Redesigning a minibinder against a ricin B lectin domain

Our target was a ricin B lectin domain-containing protein from Actinomycetes, possibly just one domain of it. The site consisted mostly of loops, with some strand, and mixed aromatic and acidic side chains.

Target sequence: MDAPGPLRRHRRTRPPPRRRPGLQHHLGVRRRVDGPAAYRLIAQHSGKAADISEMSTAAGARLIQWTAGSGLNQRFEFLDSGDGHVRVKARHSGLVLQAAGDQGGADITQQPDTGAANQQWRIVDQGDGTVSLINRASGLAMDVWEYSTTDGARVSQWTYTGEANQRFTRQRV

Starting minibinder, 64 residues: MRLTEEEVERLEALEEELDEIKDELGELRRRSSGEVAERILFIRYAVGRARNLVDKALKEDAAQ

This is the structural model for those sequences.
Amino acid sequence: MDAPGPLRRHRRTRPPPRRRPGLQHHLGVRRRVDGPAAYRLIAQHSGKAADISEMSTAAGARLIQWTAGSGLNQRFEFLDSGDGHVRVKARHSGLVLQAAGDQGGADITQQPDTGAANQQWRIVDQGDGTVSLINRASGLAMDVWEYSTTDGARVSQWTYTGEANQRFTRQRV
Amino acid sequence: MRLTEEEVERLEALEEELDEIKDELGELRRRSSGEVAERILFIRYAVGRARNLVDKALKEDAAQ
Repeated sequence: MDAPGPLRRHRRTRPPPRRRPGLQHHLGVRRRVDGPAAYRLIAQHSGKAADISEMSTAAGARLIQWTAGSGLNQRFEFLDSGDGHVRVKARHSGLVLQAAGDQGGADITQQPDTGAANQQWRIVDQGDGTVSLINRASGLAMDVWEYSTTDGARVSQWTYTGEANQRFTRQRV
Repeated sequence: MRLTEEEVERLEALEEELDEIKDELGELRRRSSGEVAERILFIRYAVGRARNLVDKALKEDAAQ
């Protein structure tokens, strides 16, 4: 077996490069060896980012909105679940966003990925560059609670309204 | 078109009153169950939204 020396620099003995940052040229094409794209989710009404509270890596930590920054706790990967649904993985913890119950006002938290319906979201394209995220289990929309514009406001699920506090720009990072 | 100082103070007072209403609705919700609790939650959300829209309007005025 001829061991390919050049392949070793990509994957074998080193952590994978994060996305070859700064080398992604102008065509929007990312190299496949860098793993999935990551995004901030920017709430339309406030201009703030979805954020895992306090950079916690614990299961059960809440999703909030916060001033956009460079922390990996504001970076999310969208993992295909099939049938028009995705799981949303926080980059810093490797955990996925889950509705903590079926009711309006239930917290959205990070949890180990089990593939369960309450961890799956349908992306609804709003036609204006934003999306809404509809929880597969509850049918409710990801919602910056009560239209709040403050740092630390929780992100929950609520009856779909299509208003700006339920609309997010996926800002590639 | 900027708000006057008096108008700002009135909006801030209204924001405080809305917070008080939210707190009362929260307590009433804890004492209720079933459909009544669900209805009170929707009412509390609407009051909280109004409170936060007052806050947003005050911030937008100050930024002008």

At the outset, the binder's second helix made most of the contacts. Its Y45 hydrogen-bonded to target D143 and N165, while its L41 and F42 rested against target W158. Binder K22 and R44 formed salt bridges with target E146, and binder R49 with target E163.

Every structure and outcome here was computed, with no experiment behind it. Each variant was built on the baseline, the best design up to that point, and its changes were kept only if it outperformed that baseline.

1. The K22E, L41I, R44H variant lost much of its predicted affinity. It had no reliable pose, so we could only reason from the old contacts. Binder L41 had touched target W158, while K22 and R44 had paired with target E146. Trading those positive charges for an acid and a mostly neutral histidine plausibly made E146 harder to accommodate.

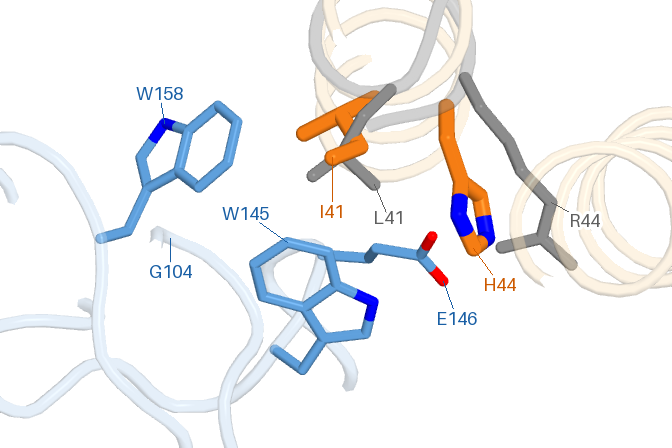
L41I and R44H near target W145, E146 and W158, with old side chains in gray, new ones in orange and target residues in blue. In every panel, a dashed line is a polar contact in that particular model; a bond that most other predictions lack is treated as absent in the text.

2. As a variant of the baseline, Y45F with G48Q was a far weaker binder in the model. No dependable pose emerged. Phenylalanine lacks the hydroxyl that binder Y45 could offer to target D143 and N165. Glutamine also added bulk where binder G48 had only grazed target E146. Either change could have been responsible.

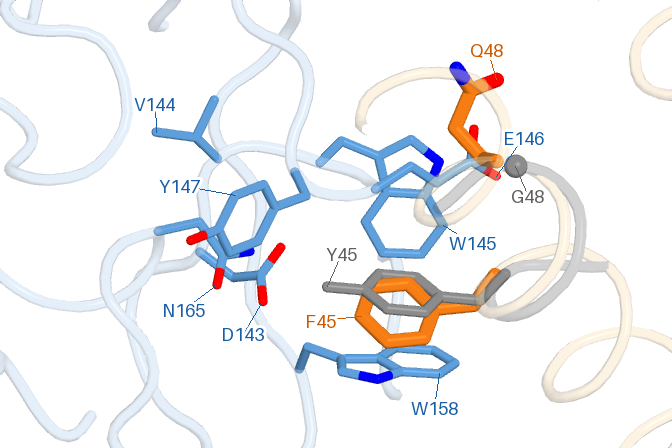
Y45F and G48Q laid onto the earlier pose, with target D143, E146, W158 and N165.

3. Next we changed the binder by K22Y, G26E and F42A, and the predicted outcome was an improvement. Binder Y22 replaced a salt bridge to target E146 with a hydrogen bond and packing. Binder A42 still touched target W158, so a ring was unnecessary there. E26 made no lasting contact, though replacing glycine may have steadied the first helix. The changes shared the credit and became the baseline.

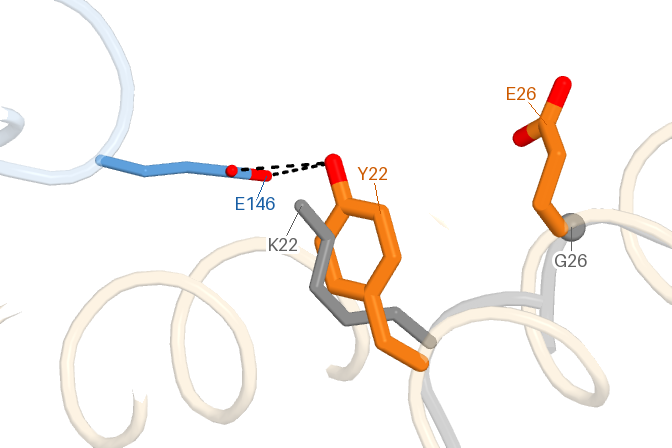
K22Y and G26E with target E146.

4. With R49K and L53K on the binder, computed binding went up against the baseline. Binder K49 preserved the arginine's packing on target Y147 and salt bridge to target E163, and also touched target E146. Binder K53 lay against Y147 as leucine had, while adding a salt bridge to E163. Lysine probably suited this patch by offering a hydrocarbon stem to the ring and a charge to the acid. We kept both.

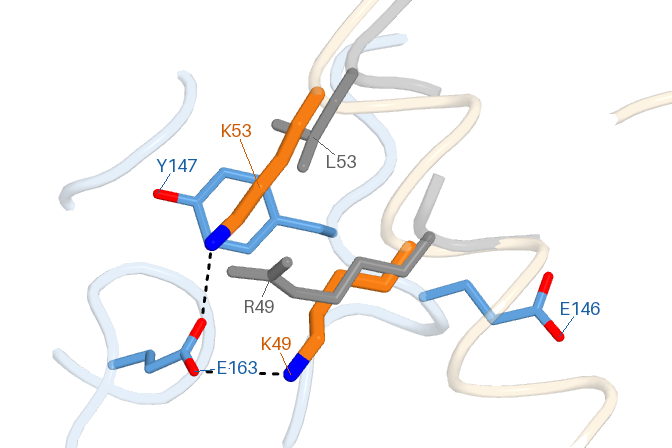
R49K and L53K with target E146, Y147 and E163.

5. What Y22S and K56L did to predicted binding was weaken it sharply. Binder S22 lost the tyrosine's hydrogen bond and packing with target E146, presumably because it was too short. Binder L56 still met target T149, as lysine had. That pointed toward position 22, although the loss of charge at 56 could also have mattered.

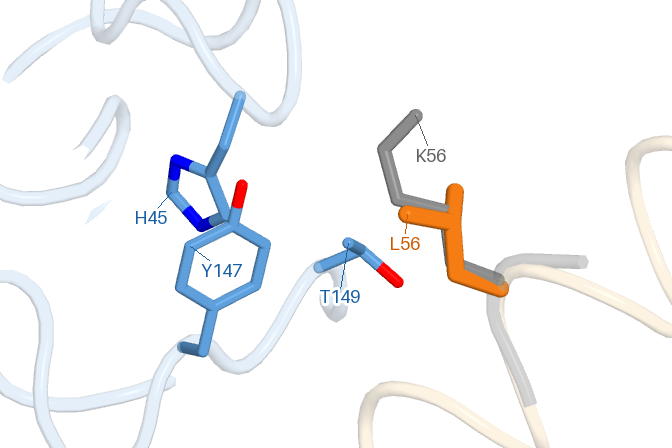
K56L with target H45, Y147 and T149.

6. The E15I, R29Y variant gained predicted affinity. Neither position, both in the binder's first helix, touched the target consistently before or after. Elsewhere, binder R44 actually lost its salt bridge to target E146. The contacts did not explain the gain, but this became our baseline.

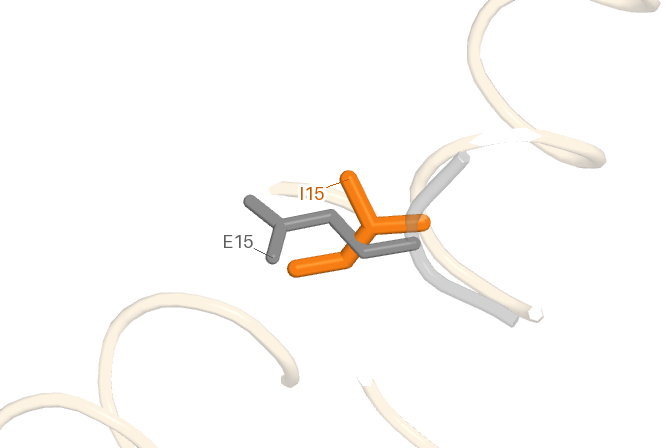
E15I, with no target residue near enough to be drawn.

7. Relative to that baseline, E26Y with G48L and N52S was modelled as a much weaker binder. It found no convincing pose. Binder N52 had hydrogen-bonded to the backbone of target E146 and rested on target S148, and serine may have fallen short. Leucine at 48 may have crowded the same loop. Position 26 had offered no regular contact to lose.

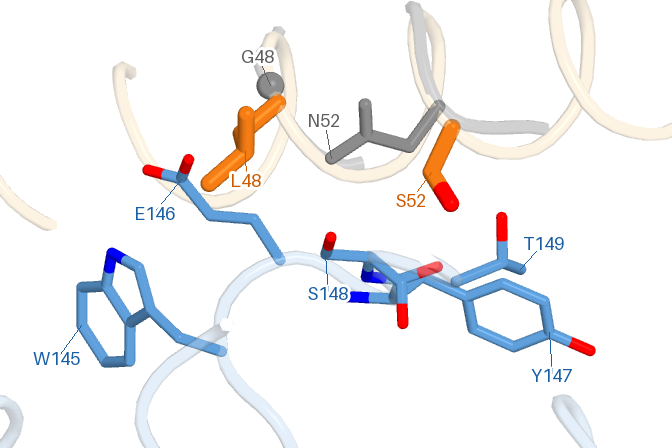
N52S and G48L laid onto the earlier pose, with target residues W145 through T149.

8. We then made the changes Y45R and K49R, and the computed result was a steep decline. The pose became uncertain. Beyond its hydrogen bonds, binder Y45 had packed against target D143, W145, E146 and W158, a fit that flexible arginine was unlikely to reproduce. Arginine at 49 had been compatible with earlier designs, making position 45 the likelier cause.

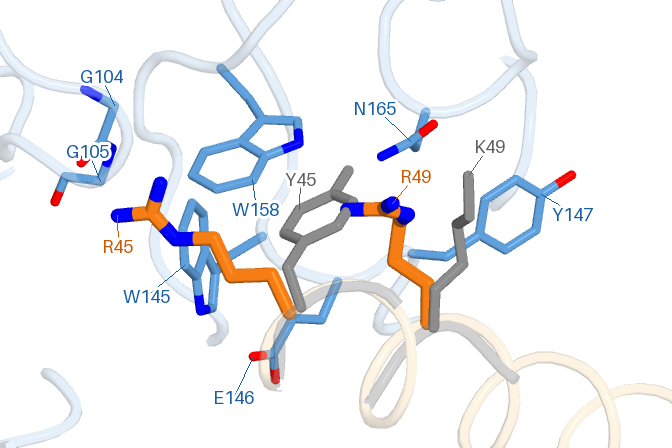
Y45R and K49R laid onto the earlier pose, with target W145, E146, Y147, W158 and N165.

9. With Y45E, K49R and K59A on the binder, predicted binding fell far below the baseline. Again the model could not place the binder with confidence. Glutamate at 45 removed the ring and would have brought negative charge toward target D143 and E146. Binder K59 had only brushed target T149 and T150. Tyrosine's loss seemed the main suspect, though it was never tested alone.

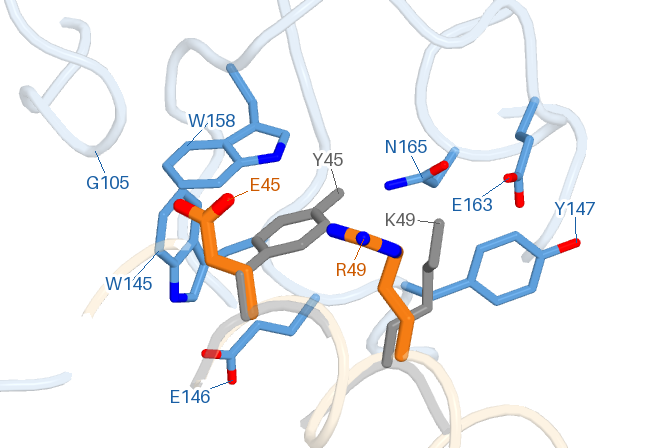
Y45E and K49R laid onto the earlier pose, with target W145, E146, W158, E163 and N165.

10. What R30E and K49M did to computed binding was leave it about as it was. Binder M49 gave up the salt bridge to target E163, but still packed on target E146 and Y147 and now reached N165. The pose shifted, binder N52 met target Y147, and binder K59 hydrogen-bonded to target T149. These gains may have offset the lost charge pair. Position 30 stayed out of steady contact, and we kept the baseline.

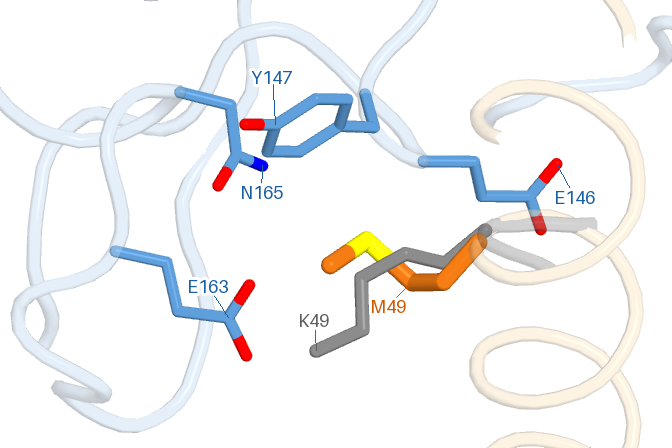
K49M with target E146, Y147, E163 and N165, the old binder laid onto the new pose.

11. The K49M, V54I variant roughly kept its predicted affinity. Methionine again exchanged the salt bridge to target E163 for packing on target N165, and binder N52 and K59 gained the same contacts as before. Neither valine nor isoleucine at 54 engaged the target steadily. This suggested that position 49 could do without its charge, but the baseline stood.

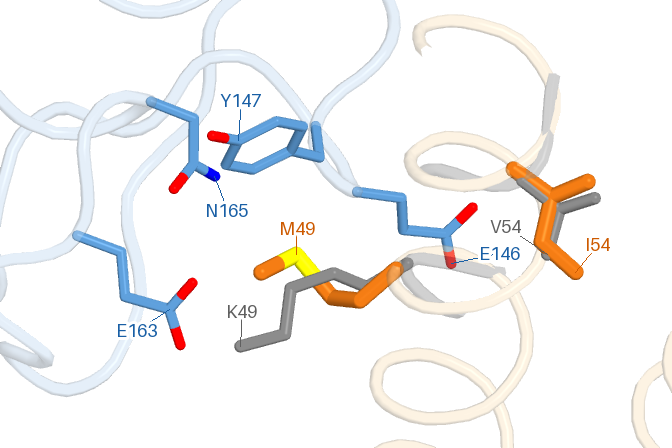
K49M and V54I with target E146, Y147, E163 and N165.

12. As a variant of the baseline, E26L with A42L was predicted to be a far weaker binder. No trustworthy pose remained. Binder A42 had touched target W158, whereas E26 had no persistent partner. Phenylalanine had once fitted at 42, so size alone was a poor explanation. Leucine's branched shape or the change at 26 might have been responsible.

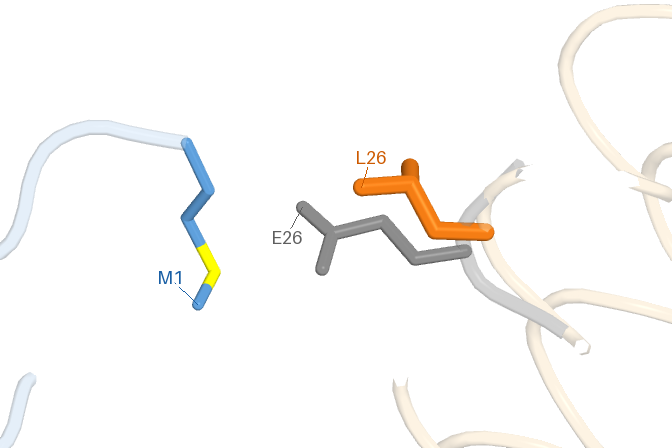
E26L laid onto the earlier pose, with target M1.

13. The next changes were L41I and R44V, and the modelled outcome was a large decline. The pose moved, with binder I41 touching target W145 as well as the original W158. Binder V44 only skimmed target E146, much like the arginine. The contacts gave no clear reason, though side chains branched next to the backbone, as these are, tend to suit helices poorly.

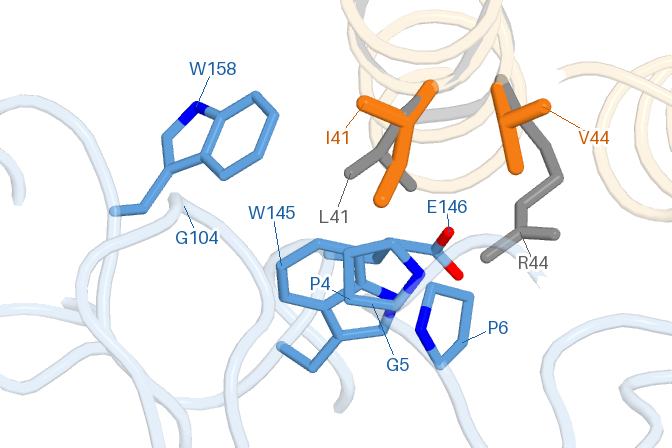
L41I and R44V with target G104, W145, E146 and W158, the old binder laid onto the new pose.

14. With L41Q and K53F on the binder, expected binding dropped well below the baseline. Binder Q41 stayed against target W158 and added a hydrogen bond to the backbone of target G104. Binder F53 still lay on target Y147 but lost the salt bridge to E163, and binder K49 slipped off target E146. The new hydrogen bond apparently could not offset those losses or the greater polarity beside tryptophan.

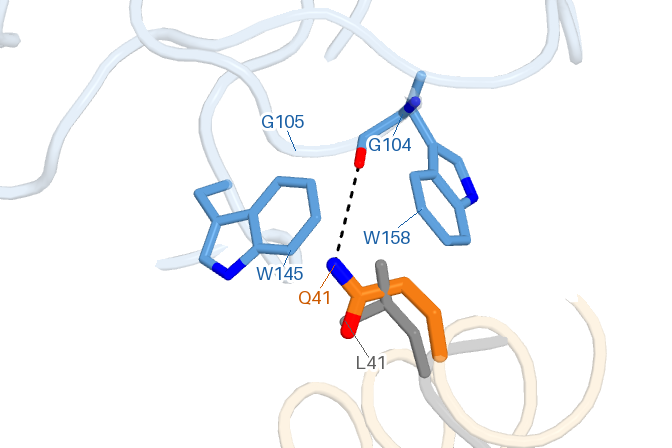
L41Q with target G104, G105, W145 and W158.

15. What Y22R and R44H did to predicted binding was leave it essentially unchanged. Binder R22 formed a salt bridge with target E146 in place of tyrosine's hydrogen bond and packing. Binder H44 hydrogen-bonded to E146, which arginine had scarcely touched, and met target L7. Binder L41 gained target W145, while K49 lost E146. That acid seemed to accept different partners, and the baseline remained.

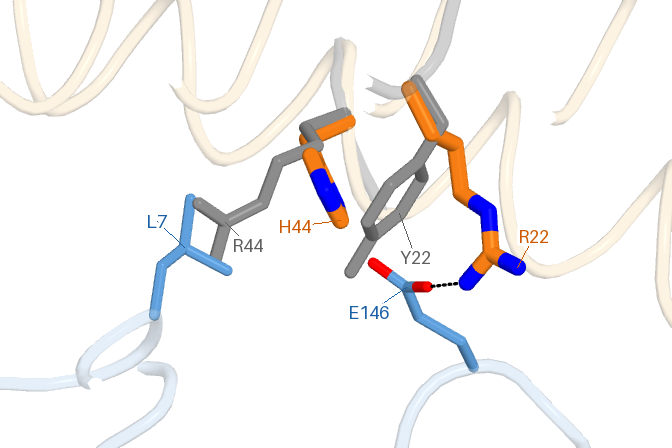
Y22R and R44H with target L7 and E146, the old binder laid onto the new pose.

16. The R10T, E38A, K49M variant held about the same computed affinity. Binder positions 10 and 38 had no stable target contacts in either form. M49 once more traded the salt bridge to target E163 for packing on target N165, and binder N52 gained target Y147. The exchange again looked neutral, and we did not adopt it.

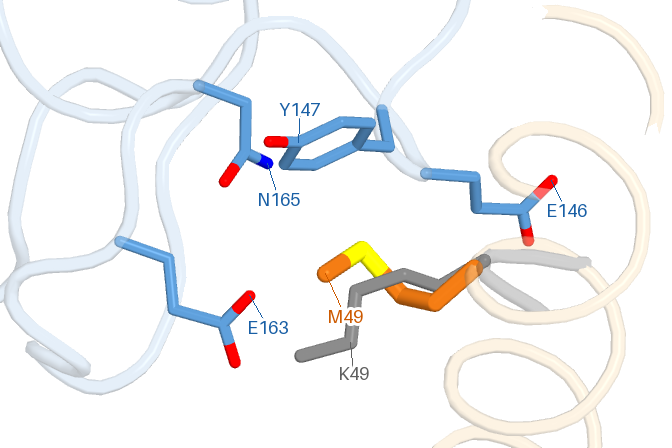
K49M with target E146, Y147, E163 and N165.

The best design overall was variant 6, carrying E15I, K22Y, G26E, R29Y, F42A, R49K and L53K. It was predicted to bind far better than the start, with a confidently modelled interface.

Final sequence: MRLTEEEVERLEALIEELDEIYDELEELYRRSSGEVAERILAIRYAVGKARNKVDKALKEDAAQ

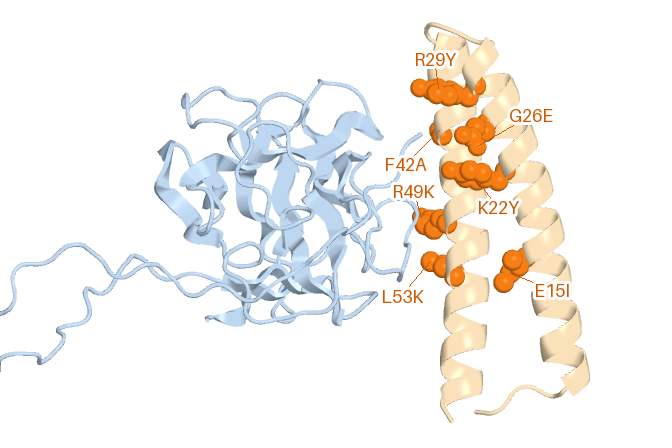
The whole final complex, with the target pale blue, the binder pale orange and side chains that differ from the start as orange spheres.

So what did this target want? The predictions favored tyrosine at binder position 45, with its ring against target W145 and W158 and hydrogen bonds to D143 and N165. Beside it, they favored leucine at 41 and accepted alanine at 42, both against target W158. Along the neighboring target loop, they favored glycine at binder 48, asparagine at 52 for the backbone of E146, and lysine at 56 against T149.

They also favored a long hydrogen-bond donor at binder 22, such as tyrosine or arginine, to reach target E146. Lysine at binder 53 served both target Y147 and E163, while 49 could be lysine or methionine.

The predictions argued against replacing binder Y45, enlarging G48, shortening N52, putting serine or glutamate at 22, or using isoleucine or glutamine at 41. Each of those changes came with others, so these warnings remained inferences about individual positions.